# Mutating a minibinder against a Sphingomonas nuclear transport factor 2 family protein

The target is a nuclear transport factor 2 family protein from an unclassified Sphingomonas.

Target sequence: MRFTSATTVMLFLASSTAWAKPPSIEAQLIDREKQSWAAWQGQDVAFWKRHLSTDHVEIDGPNGPQDRDYVINGVANRKCSVASYNLGSFTFRQLGPDAGMLVYRATQEFACGDKHIPNSGWVTSLYQRRGGRWLNVLFEHLLIPPPKPAEPAKG

Starting binder: RLFIDFDLTDEQIDAFAALLERARDGSFDDEEIMAETEQIAGGDPEKAQKMYDYVKSYIQAYRPEQ

Co-folded model of the target and the binder:
């Protein structure tokens, strides 16, 4: 009578993970917005089908409200390339636990054959979390003058 | 994302891009813009209206303060 309990030393492979903090909602939505511009440039239709809510509203400059299919068709059928784009001046406003708004400046240049068409504008982009996923529910682009071209380097 | 070639043929895109370049670099009156967008749209009035509205906004963005 009386075993000292046999100590089975189980080697726990304890990865002490220093958990990286989850990104803020602001950081998540800015990252999602940047991904959307890459998907716009790359004509990634599958991304856009996942990104847009079924009731998405697109306001494309002066062209009044457009829907989700307008955006997806535009991505799929765009014949001009997006040669470059730049995003900056982001602001974020949380509208609720599952809703956020981004406002930022976007510039881009289309290449259409030998023609180059710059545009620049302020973007308002709204997100709503539905079923655990952030979906884009509104995108609006208000045209403003593009920046003046940089002077070429003296060569 | 300010789409300019929605439902346009390659020829229509070329003409529209040229119109926007001229509008950026010069002045147009409304009659000229309407006539050119109607011609580029090939008789599609909804497309012509979208194109006209885009050109007007593009010119307004470039218009010097007067």

All structures and binding outcomes here are computed predictions, not experimental measurements.

## F6H and L8E

In the binder's N-terminal loop, F6 grazes target Y70, and the L8 backbone hydrogen-bonds to target K79. Mutating both is predicted to be neutral, so the starting design remains the incumbent.

H6 hydrogen-bonds to Y70 without a net benefit. E8 keeps the K79 bond, as a main-chain interaction often can through a side-chain swap.

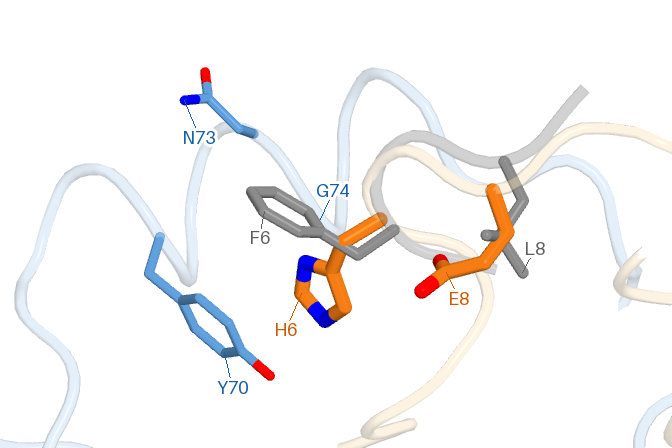
F6H and L8E with target Y70, N73 and G74, showing old side chains in gray, new ones in orange and target residues in blue. The close-ups each come from a single predicted structure, whose polar contacts are dashed; the description keeps to bonds found in a majority of the models.

## F3W

Binder F3, also in the loop, rests against target W40 and G74, with its backbone bonded to target D60. Tryptophan comes out level in the prediction and is not kept.

W3 retains the backbone bond but lies against target P62 and N63, apparently trading one surface for another.

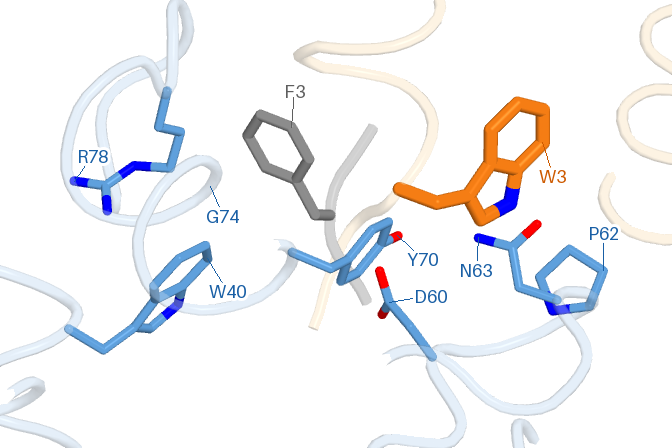
F3W among target W40, D60, P62, N63 and G74.

## R1I

Binder R1 nestles among target W37, W40, W48 and F139, and hydrogen-bonds to target S36 and, through its backbone, E58. The isoleucine variant is a poorer predicted binder, so R1 stays.

The variant cannot be placed reliably. A short, branched side chain may be a poor substitute here for arginine, whose long, cationic side chain suits aromatic rings.

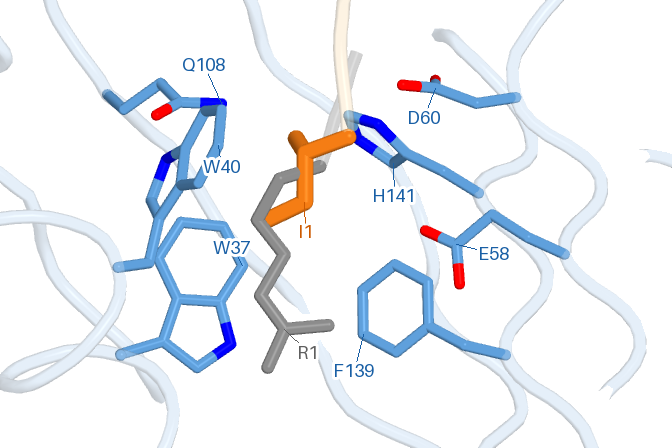
R1I with target W37, W40, E58 and F139.

## I4A and E21D

Binder I4 touches target C80 and F110, while E21, on helix 1, touches target K115. Shortening both is expected to reduce affinity, and the incumbent stands.

The modelled pose is uncertain. Lost hydrophobic contact at position 4 is a plausible cause, but its effect cannot be separated from that of E21D.

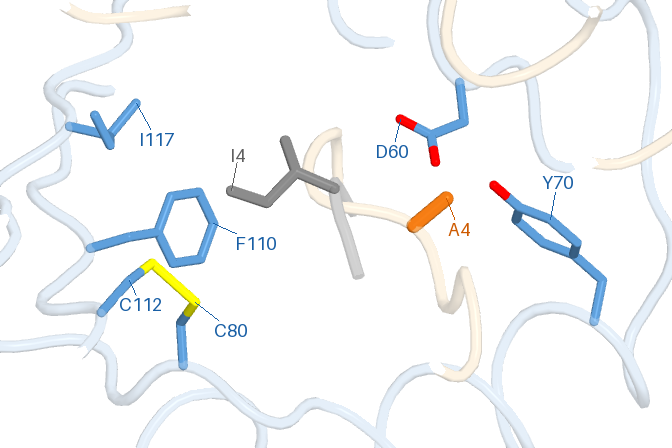
I4A with target C80, F110, C112 and I117.

## L2E and E21L

Binder L2 contacts target D60, N119, H141 and L143, and binder E21 lies against target K115. This variant outperforms in silico and becomes the incumbent.

E2 keeps a backbone bond to D60 and turns toward target W40, while L21 touches both K115 and target I117. Elsewhere, binder D14 gains a salt bridge with K115. Leucine may suit I117 and the aliphatic stem of K115, though either mutation could account for the gain.

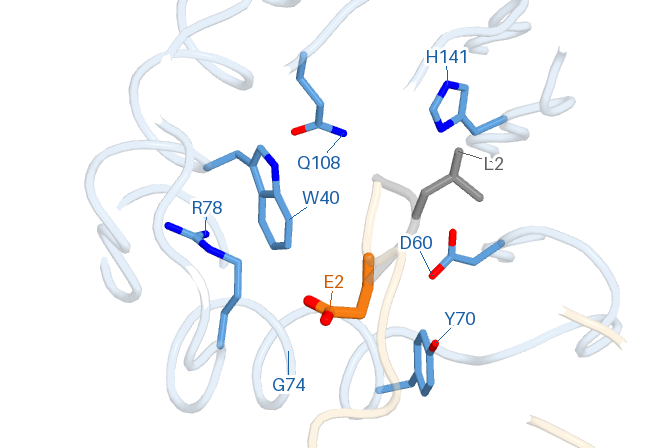
L2E with target W40, D60 and H141.

## F3R

In the new incumbent, binder F3 sits against target C80, F110, C112 and I117. Arginine makes little predicted difference and is not carried forward.

R3 lies along target Y70 and G74, hydrogen-bonding to N73 and, through its backbone, D60. The loop seems able to compensate by rearranging.

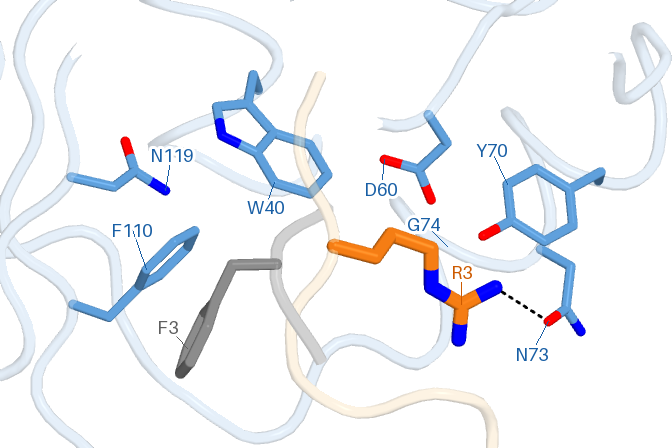
F3R with target D60, Y70, N73 and G74.

## R1W, F6R, L8E and L21M

Binder R1 occupies the target's aromatic cluster, and F6 now touches target Y70, N73, G74 and N77. Binder L8 bonds to target K79, and L21 covers target K115 and I117. The variant comes out far behind in the prediction and is dropped.

No dependable pose emerges to explain why. L8E was tolerated earlier alongside F6H, which casts suspicion on the other mutations without singling one out.

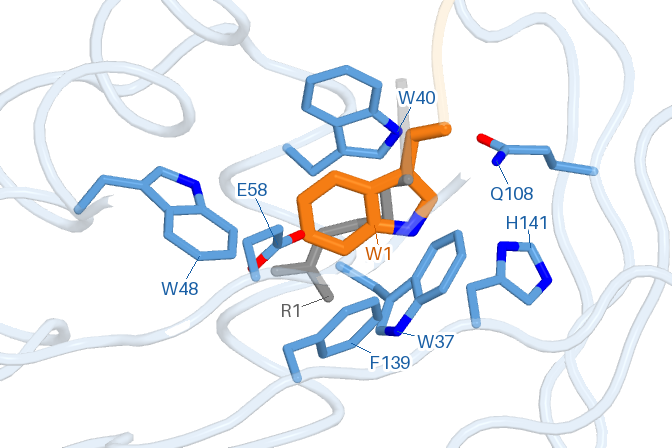
R1W with target W37, W40, W48 and F139.

## E2K and Y54W

Binder E2 touches target W40 and bonds to D60 through its backbone, while Y54, on helix 3, leans on target P62. The pair is predicted to be neutral, leaving the incumbent in place.

K2 keeps those interactions and adds target Y70, and W54 extends to target L143. Tolerance of the reversal suggests that charge matters little at position 2.

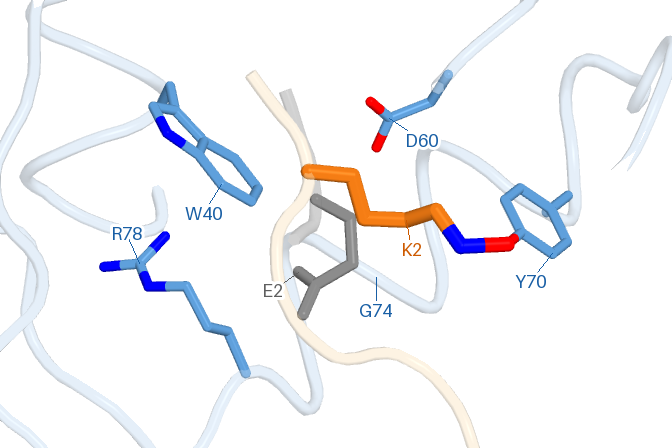
E2K with target W40, D60 and Y70.

## R1P and E2I

Binder R1 contacts the aromatic cluster and makes backbone bonds to target D60 and Q108, with E2 beside target W40. This variant roughly ties the incumbent in silico and is not kept.

P1 only skims the target, while I2 touches target W40 and G74 and retains its D60 bond. Arginine is therefore not indispensable in the prediction. I2 may compensate, but the contacts do not really explain why this is tolerated when R1I is not.

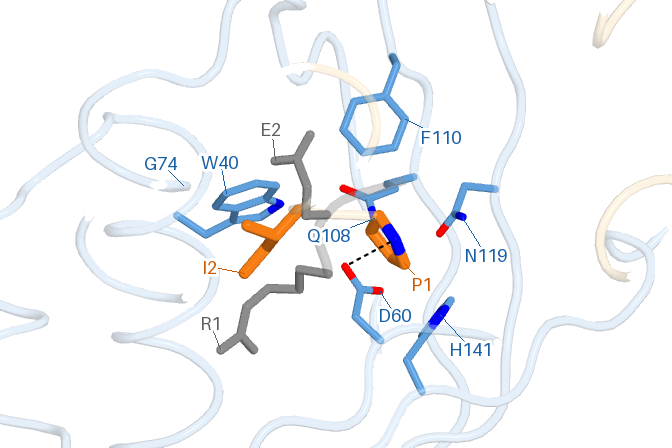
R1P and E2I with target W40, D60, G74 and Q108.

## F3H

Binder F3 covers the target's hydrophobic patch of C80, F110, C112 and I117. Histidine is expected to leave affinity about the same, so F3 stays.

H3 merely brushes target D60, and binder R1 regains its bond to target S36. It is unclear from these contacts why leaving the patch costs so little.

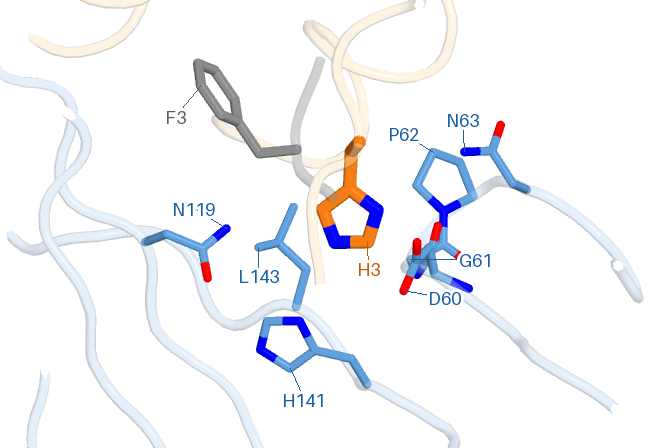
F3H with target D60, G61, P62 and N63.

## D53N

Binder D53, on helix 3, rests against target P62. Changing it to asparagine is predicted to be beneficial, and N53 joins the incumbent.

N53 keeps the P62 contact and hydrogen-bonds to target N63, as does the backbone of binder K50. An amide can donate hydrogen bonds where a carboxylate cannot, which may help secure the helix against this target loop.

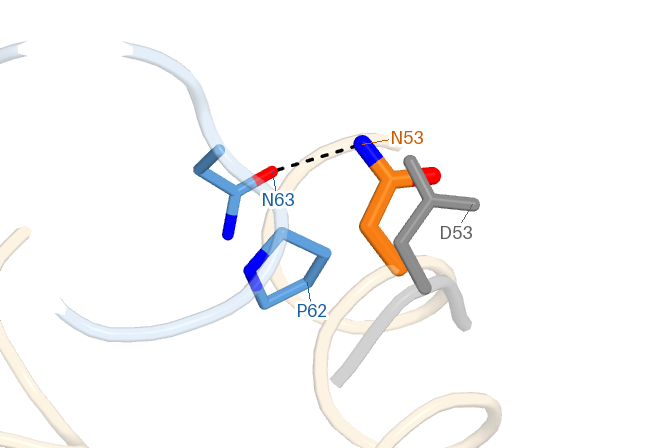
D53N beside target P62 and N63.

## E2L, Y54F, S57Y and Y62Q

The binder's E2 backbone bonds to target D60. On helix 3, Y54 now hydrogen-bonds to target N119, S57 touches target P62, and Y62 contacts target P118 and P146, bonding to the P118 backbone. The variant is a much better predicted binder and takes over as incumbent.

L2 settles against target F110, N119 and L143. Y57 spans target G61, P62 and L143 and hydrogen-bonds to the L143 backbone, whereas F54 and Q62 make only glancing contact. Binder R1 also gains a salt bridge with target E58. Fuller packing by L2 and Y57 is a likely explanation, but no mutation is isolated.

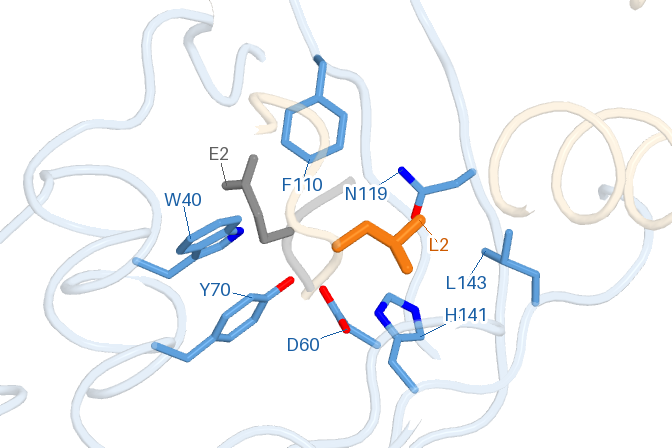
E2L with target D60, F110, N119 and L143.

## L2I

Binder L2 lies against target F110, N119 and L143. Its isomer is predicted to be neutral, and leucine is retained.

I2 keeps F110 and L143 and exchanges N119 for target D60 and H141. Either aliphatic shape appears to fit.

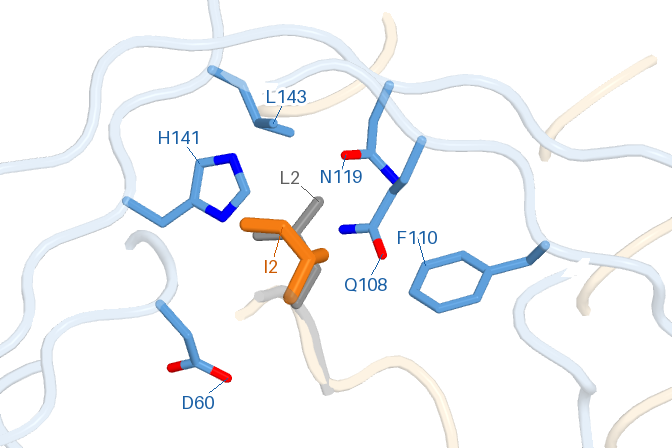
L2I with target D60, F110, H141 and L143.

## F3V, D10W, F54V and Q62F

Binder F3 now fits among target W40, E58, D60, Y70, V71 and G74, and D10 touches target K79. Binder F54 grazes target P62, as Q62 does P118 and P146. The combination is expected to reduce affinity sharply and is discarded.

V3 scarcely reaches the target and loses the backbone bond to D60. W10 touches target K79 and C112, V54 meets P62, and F62 meets P146. Vacating the F3 site may outweigh these gains, although H3 was tolerated with little contact in an earlier incumbent, and the other mutations may contribute.

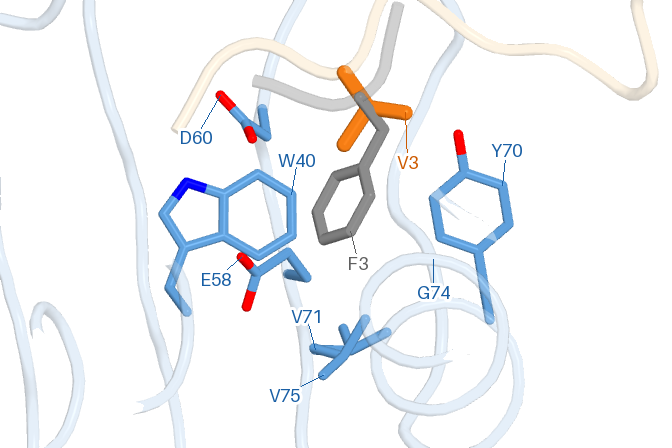
F3V with target W40, E58, D60, Y70, V71 and G74.

## L8F

Binder L8 engages target K79 through its backbone. Phenylalanine underperforms in silico, so L8 stays.

F8 preserves that bond, but binder D10 loses contact with K79, and binder K50 loses its backbone bond to target N63. The bulky ring may act indirectly by shifting how the binder sits.

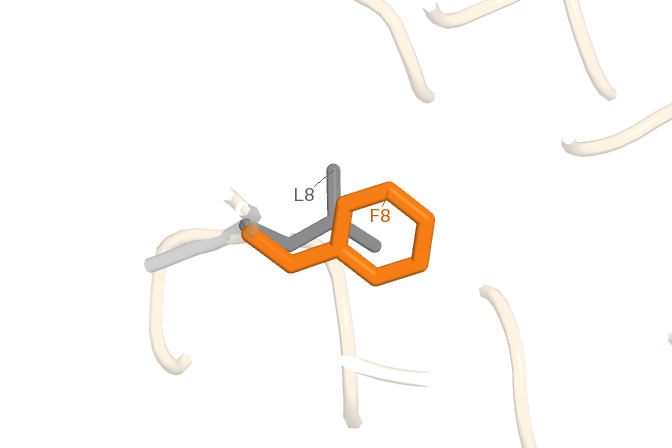
L8F, with no target residue near enough to be drawn.

## I13M, R24H, K50E and F54Y

On helix 1, binder I13 touches target K79 and C80, and R24 skims target P118. On helix 3, K50 engages target N63, and F54 grazes target P62. Together the mutations are predicted to be deleterious, and the incumbent holds.

M13 and E50 keep the old contacts, H24 makes no consistent one, and Y54 stays peripheral. Binder L2, however, loses target F110, and F3 loses target W40 and E58. A less well seated loop could explain the result, but no single mutation can be blamed.

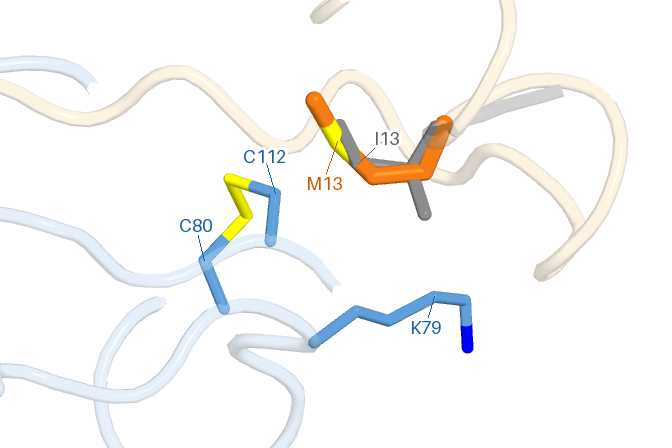
I13M with target K79, C80 and C112.

## The final design and what the predictions favor

The best design carries E21L, D53N, Y54F, S57Y and Y62Q, with position 2 back at leucine. It is a far better predicted binder than the start, with a confidently modelled interface.

Final binder: RLFIDFDLTDEQIDAFAALLLRARDGSFDDEEIMAETEQIAGGDPEKAQKMYNFVKYYIQAQRPEQ

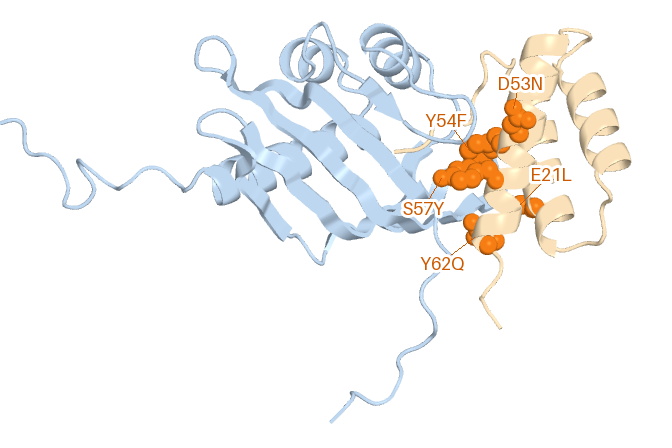
The final complex, with the target in pale blue, the binder in pale orange and side chains that differ from the start as orange spheres.

The predictions favor an N-terminal loop that fills the target's aromatic and hydrophobic surfaces. Binder R1 lies among target W40, W48 and F139 and pairs with E58. Aliphatic residues at binder positions 2 and 4 meet target F110, and F3 fits against target W40 and Y70. Positions 2 and 3 accept varied side chains in earlier incumbents, so their preferences may depend on context.

On helix 1, the favored design sets A17, L20 and L21 against target I117, with acidic D14 paired to target K115. On helix 3, it offers an amide at position 53 to target N63, the only gain traced to a single mutation, and a tyrosine at 57 that bridges target P62 and L143.

The predictions argue against isoleucine at binder position 1 and phenylalanine at 8. Tryptophan at 1, valine at 3 and alanine at 4 also deserve caution, although each appears only in combination with other mutations.